The target was a segment of LexA, the bacterial repressor that controls the SOS response to DNA damage. Its binding site consisted mostly of β-strands, with backbone edges available for hydrogen bonding and a largely hydrophobic surface between them.

Target sequence: MKVYGQSMKDIGILDGDLLAVHSTKDVRNGQVVVARIEDEVTVKRFERKGSIIYLHAENEEFQPIVVNLAEQPNFEIEGIAVGIIRNNAWM

Starting 69-residue minibinder: INRENDIIEMRRFIEGRPYDIRIPEPEEFRQLLASGDEAAIFEFLWQLFKRMLIENGIDAEDYSLLPIN

Modelled complex:
């Protein structure tokens, strides 16, 4: 069993943060996105090469999620992560 | 950077660029934190986020906040 929370930590998202999300499907390479794959939601850096989408963790120790758009009916982009709200008083 | 007061810090990523926005904490927010009322804390931060969007000419309709636990 592996810890999924570390991949979010590597993009600077910590417990107690609020992630600001822009609901849109118009995403570009290099943006951090909220993606849904078969009822699982993840936050990853988006990269598209033709019909193949790579969802990268910022931590190089994790392999990217590879999505073939022609063969993955349960993939959806929920939106773009546009910001983090953090209260530094409790850190 | 030396932090002498409680500050709500927002980091925005517009087109892949971060923006740091420092918002002085009102006394009422410090009291909310001490209360431990998570629903009230979230509502306050949501209203603050919406105000920031309006101040930048952005319609809040297509935006949301996702709590991270």
């Amino acid at each position: 069993m592996k810890v999924y929370g570390q991949s979010m930590k590597d993009i600077g998202i910590l417990d107690g943060d609020l992630l600001a999300v822009h609901s849109t499907k118009d995403v570009r390479n290099g943006q951090v996105v909220v993606a849904r794959i078969e009822d699982e939601v993840t936050v990853k850096r988006f990269e598209r090469k033709g019909s193949i989408i790579y969802l990268h963790a910022e931590n190089e120790e994790f392999q990217p999620i590879v999505v073939n758009l022609a063969e993955q009916p349960n993939f959806e982009i929920e939106g773009i992560a546009v910001g983090i709200i953090r209260n530094n008083a409790w850190m | 950077i030396n932090r002498e007061n409680d500050i709500i810090e927002m980091r925005r990523f517009i087109e892949g660029r971060p923006y740091d926005i420092r918002i002085p904490e009102p006394e009422e927010f410090r009291q909310l934190l001490a209360s431990g009322d998570e629903a009230a804390i979230f509502e306050f931060l949501w209203q603050l986020f919406k105000r920031m969007l309006i101040e930048n000419g952005i319609d809040a309709e297509d935006y949301s906040l996702l709590p991270i636990n």

All structures and effects on binding described here were computed rather than measured.

In the starting model, the binder strand carrying E9, R11 and F13 paired with target R86, I84 and V82. A second binder stretch, D62 to I68, ran along target G16 to S23. Helical binder residues covered the surface between them, with F42 and L45 against target L18, and F49 against target A20 and I85. This design was the first baseline, and a mutant replaced the baseline only if it was predicted to bind better.

The first mutant, P67R, was expected to leave affinity about the same. Arginine rested against target L18 as proline had, suggesting that its aliphatic stem could stand in for the ring. A few contacts formed and broke elsewhere, and the baseline was kept.

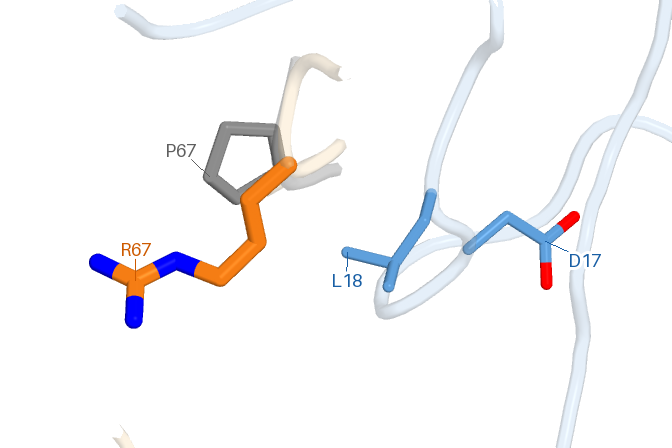
P67R beside target D17 and L18, with the old side chain in gray, the new one in orange and target residues in blue. Dashes in these pictures mark polar contacts in a single prediction; some don't hold up in repeat predictions, and the text doesn't count them.

Combining F13Y with Y63K was expected to reduce affinity. Binder F13 had lain against target V82, G83 and I84, and binder Y63 against target H22 and V82, but the mutant could not be placed reliably. An added hydroxyl at one position or a charged chain at the other may have suited this surface poorly, though their effects could not be separated.

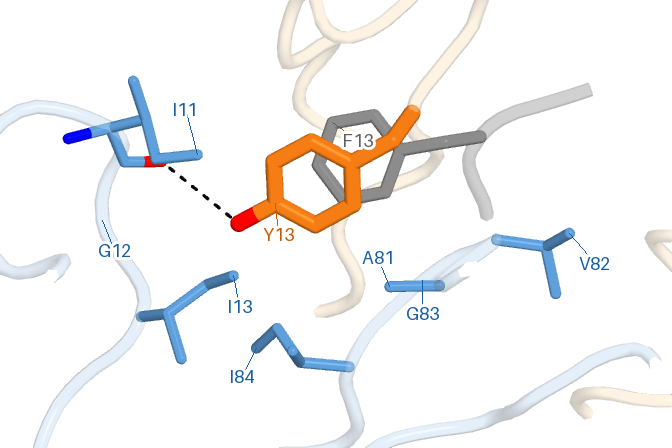
F13Y among target residues including I11, I13, V82, G83 and I84.

Predicted affinity fell with R12V and Y63N. Binder R12 had only grazed target V82 and G83, whereas Y63 had set its ring against target H22 and V82. Losing that ring was a plausible cause, but the mutant's pose was uncertain and the valine could also have contributed.

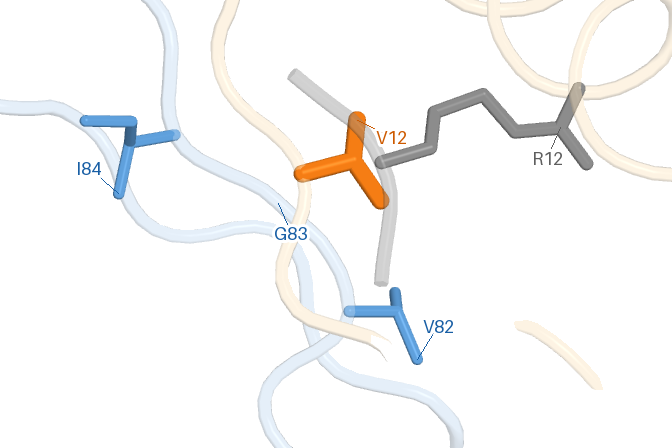
R12V near target V82, G83 and I84.

Together, I7Q and S64D were expected to reduce affinity. Binder I7 had made marginal contact with target N88, while S64 had formed a backbone hydrogen bond with target V21. Aspartate generally favors strands poorly and may have disturbed that pairing, although no dependable pose emerged to implicate either mutation.

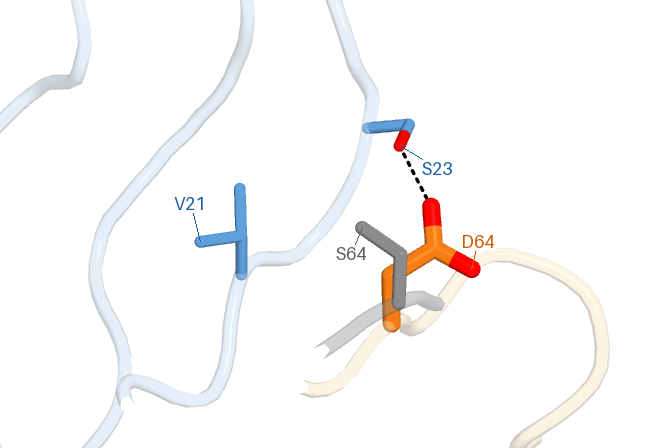
S64D next to target V21 and S23.

For the mutant carrying E9N and Y63K, the prediction was reduced affinity. Binder E9 had paired with the backbone of target R86 and hydrogen-bonded to target N88, and lysine again removed the ring at binder position 63. The binding mode was unresolved, as in the earlier mutants lacking this tyrosine, and the starting design remained the baseline.

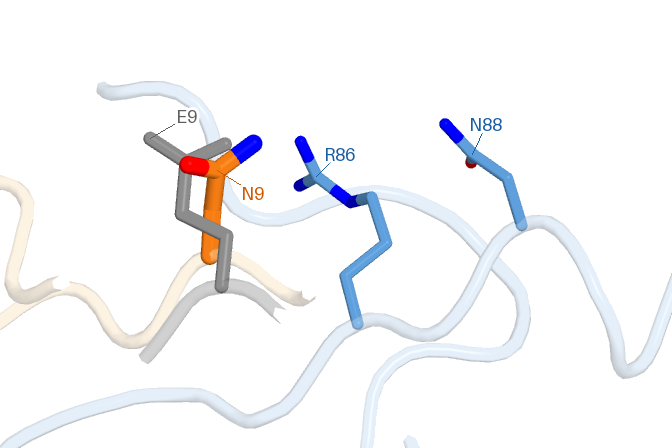
E9N alongside target R86 and N88.

R3P was expected to have little effect on affinity. This binder loop position made no lasting contact with the target as either arginine or proline, which probably explained its tolerance of so different a residue. The mutation was not retained.

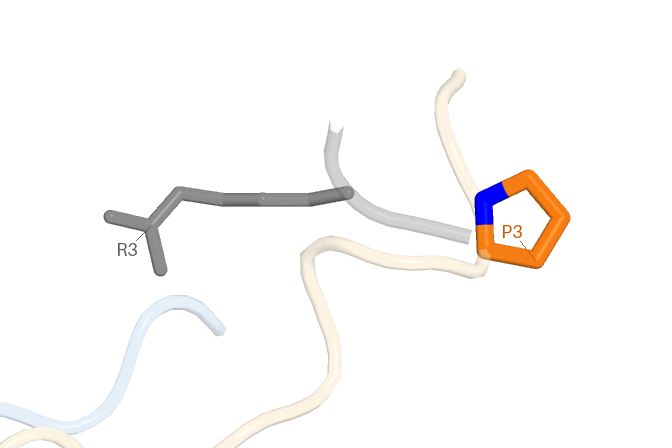
R3P with the old binder overlaid on the new pose and no target residue near enough to draw.

S64W was expected to enhance affinity. Tryptophan preserved the backbone hydrogen bond that serine had made with target V21, while also packing against that valine and forming a hydrogen bond to target S23. The large indole apparently added buried surface to an existing strand pairing, outweighing the lost bond between binder E9 and target N88. This mutant became the baseline.

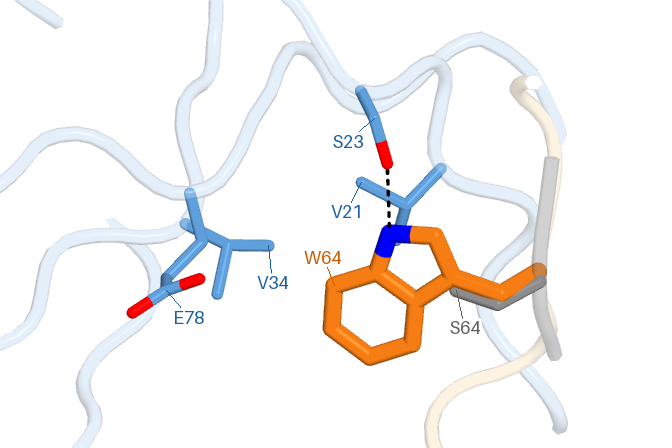
S64W with target V21, S23, V34 and E78.

On this background, I1D left predicted affinity essentially unchanged. Neither isoleucine nor aspartate at the binder's N-terminus engaged the target steadily, so the new charge had no evident partner there. The baseline continued to carry S64W alone.

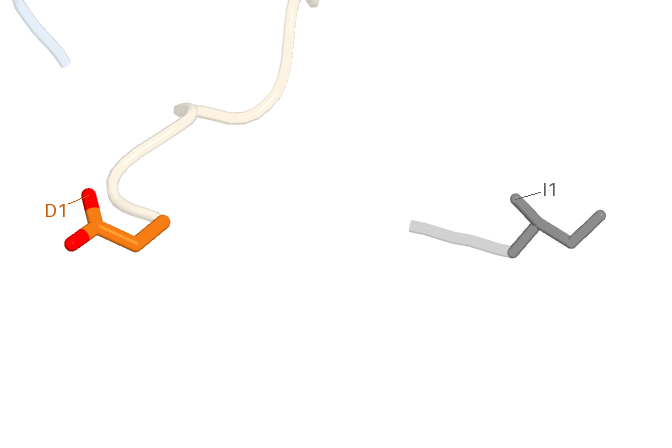
I1D with the old binder superimposed on the new pose and no target residue within drawing range.

Pairing I1D with R12L was expected to enhance affinity. Binder position 1 still had no steady contact, but L12 settled against target G83, which arginine had only brushed. Binder I7 also gained a backbone hydrogen bond with target N88, while binder F13 gave up some packing. Because I1D alone had been neutral, the gain probably came from leucine, whose nonpolar side chain could cover the backbone that glycine leaves exposed. Both mutations joined S64W in the baseline.

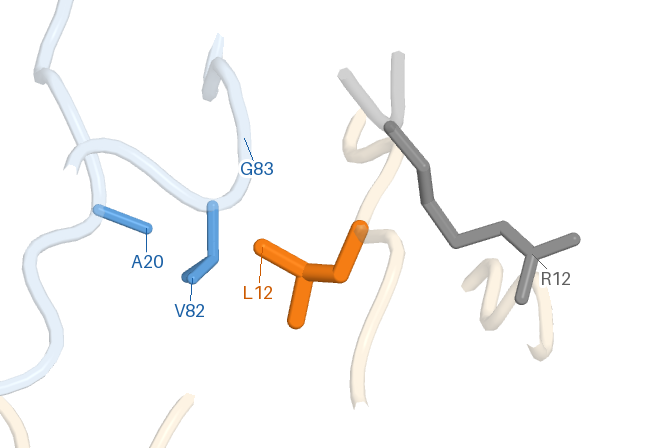
R12L near target A20, V82 and G83.

W64Q was expected to reduce affinity sharply. Glutamine kept the backbone bond and packing with target V21, as well as the hydrogen bond to target S23, so these contacts did not explain the drop. Tryptophan's broad aromatic surface may have mattered more than the polar bond that either residue could make. Across the interface, binder I7, I8 and L12 also lost their respective contacts with target N88, N87 and G83. Tryptophan was retained.

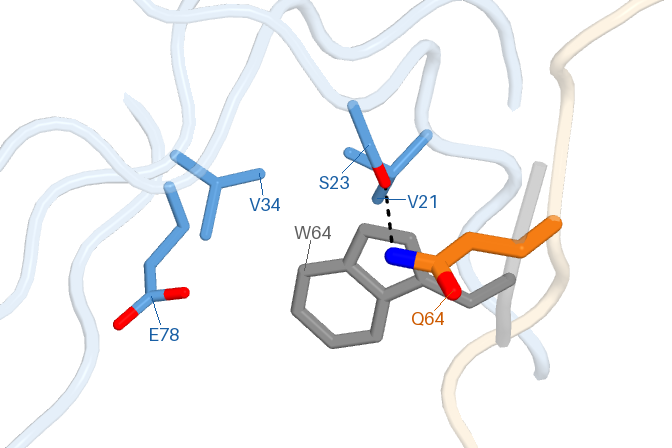
W64Q beside target V21, S23, V34 and E78.

A reduction in affinity was predicted for I8S with N69D. Binder I8 had leaned on target N87, whereas serine found no stable partner. Binder N69 had rested against target K2, whereas aspartate only skimmed the similarly charged target D15. Backbone bonds from binder I7, E9 and R11 to target N88, R86 and I84 also disappeared, suggesting that the strand pairing had loosened. Neither mutation could be singled out, and both were dropped.

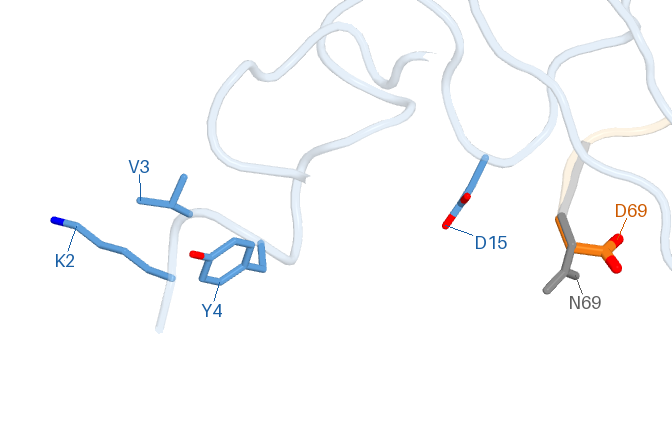
N69D near target K2, V3, Y4 and D15.

The L12K and I68L mutant was expected to have reduced affinity. Lysine gave up leucine's contact with target G83. At binder position 68, leucine maintained the backbone bonds to target G16 and D17 and the packing against D17 and L19, but no longer reached target V3 or I13. Either loss of nonpolar contact could have contributed, and extra packing by binder F13 apparently did not compensate. The baseline stood.

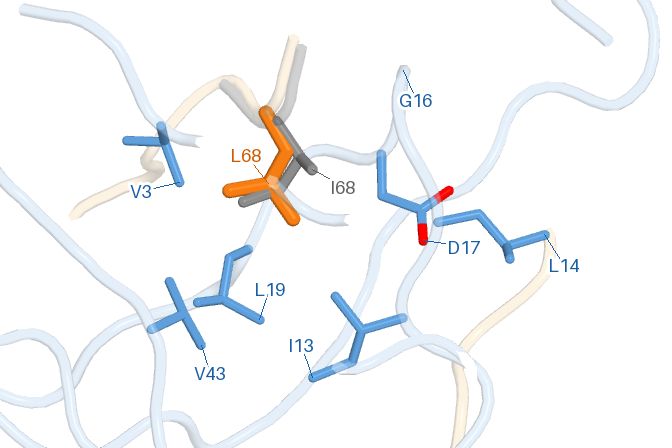
I68L among target residues including V3, I13, G16, D17 and L19.

On its own, Y63Q was expected to reduce affinity greatly. Tyrosine had lain across target H22 and V82, and with glutamine the binder had no trustworthy placement. A flexible polar chain presumably could not replace a flat ring against these side chains. This interpretation also fitted the earlier double mutants with lysine or asparagine here, and tyrosine stayed in the baseline.

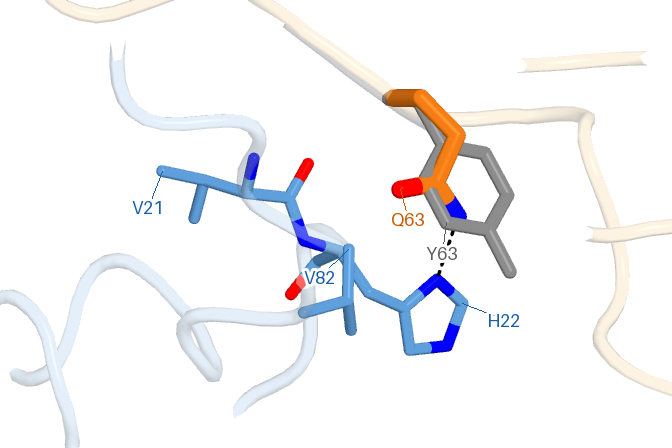
Y63Q next to target V21, H22 and V82.

Enhanced affinity was predicted for D62K. Both residues at this binder loop position made the same backbone hydrogen bond with target S23, so the contacts offered no explanation. Reversing the charge may have improved longer-range electrostatics or the loop's conformation. D62K was carried forward with I1D, R12L and S64W.

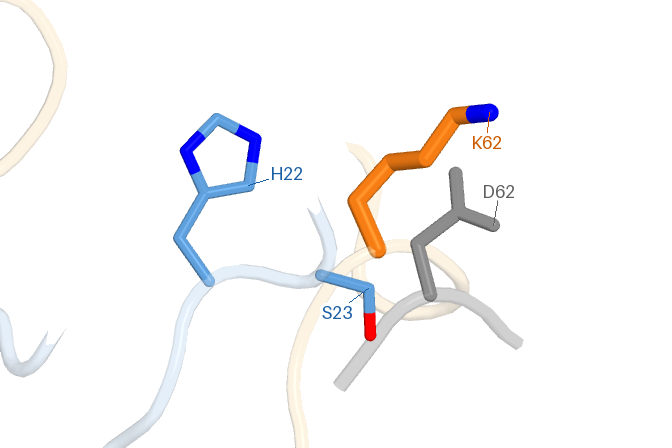
D62K beside target H22 and S23.

E25S was expected to reduce affinity and was not adopted. In the baseline, this binder loop glutamate lightly touched target N87 and N88, while serine made no persistent contact. The shorter side chain may have lost a useful peripheral interaction, though such faint contacts gave only weak evidence. Binder R11 was also no longer close to the like-charged target R86, but this did not rescue the mutant.

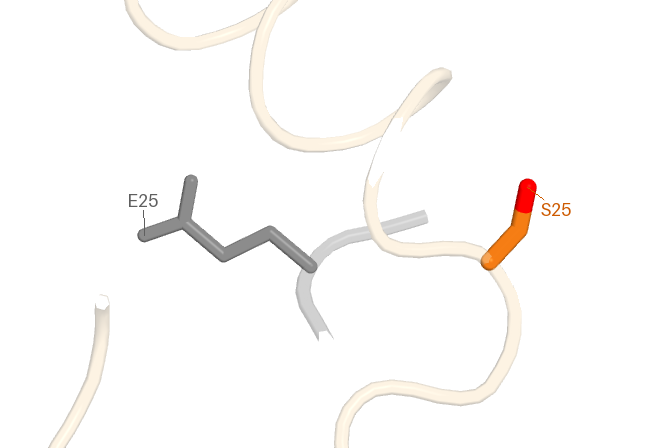
E25S with the old binder laid over the new pose and no target residue close enough to show.

Introducing F42Y and L65A together was expected to reduce affinity markedly. Binder position 42 still met target L18 as tyrosine. Binder L65, however, had spanned target L18, A20 and I85, and alanine reached only L18. The backbone bond between binder I7 and target N88 was lost too. A gap in the hydrophobic center of the interface was a likely cause, although an effect of the new hydroxyl could not be excluded. Neither mutation was kept.

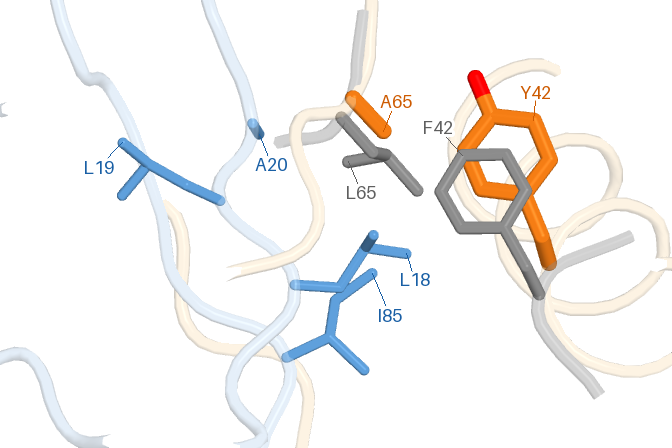
L65A and F42Y with target L18, L19, A20 and I85.

The best design overall carried I1D, R12L, D62K and S64W. Its interface was modelled with confidence, and it was expected to bind far better than the starting design.

Final sequence: DNRENDIIEMRLFIEGRPYDIRIPEPEEFRQLLASGDEAAIFEFLWQLFKRMLIENGIDAEKYWLLPIN

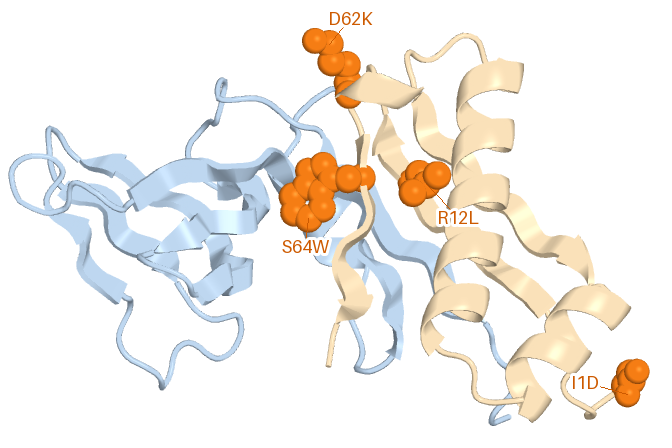
The whole final complex, with the target in pale blue, the binder in pale orange and side chains that differ from the start as orange spheres.

Overall, the predictions favored a binder that paired with both target strand edges, using the backbones of positions 7, 9, 11 and 13 along target V82 to N88, and of positions 62, 64, 66 and 68 along target G16 to S23. The clearest side-chain preferences were aromatic: binder Y63 against target H22 and V82, and binder W64, which in the final model covered target V21, V34 and E78. Leucine at binder position 12 suited target G83, and lysine was preferred to aspartate at 62. Binder M10, F42, L45, F49 and L65 covered the hydrophobic patch of target L18, A20 and I85, and double mutants gave tentative support for keeping binder I8, L65 and I68. Binder positions 1, 3 and 67 tolerated the substitutions tried. The predictions argued against replacing the rings at 63 and 64 with flexible polar chains, shortening E25 to serine, or combining mutations that thinned the hydrophobic packing or loosened the strand pairing.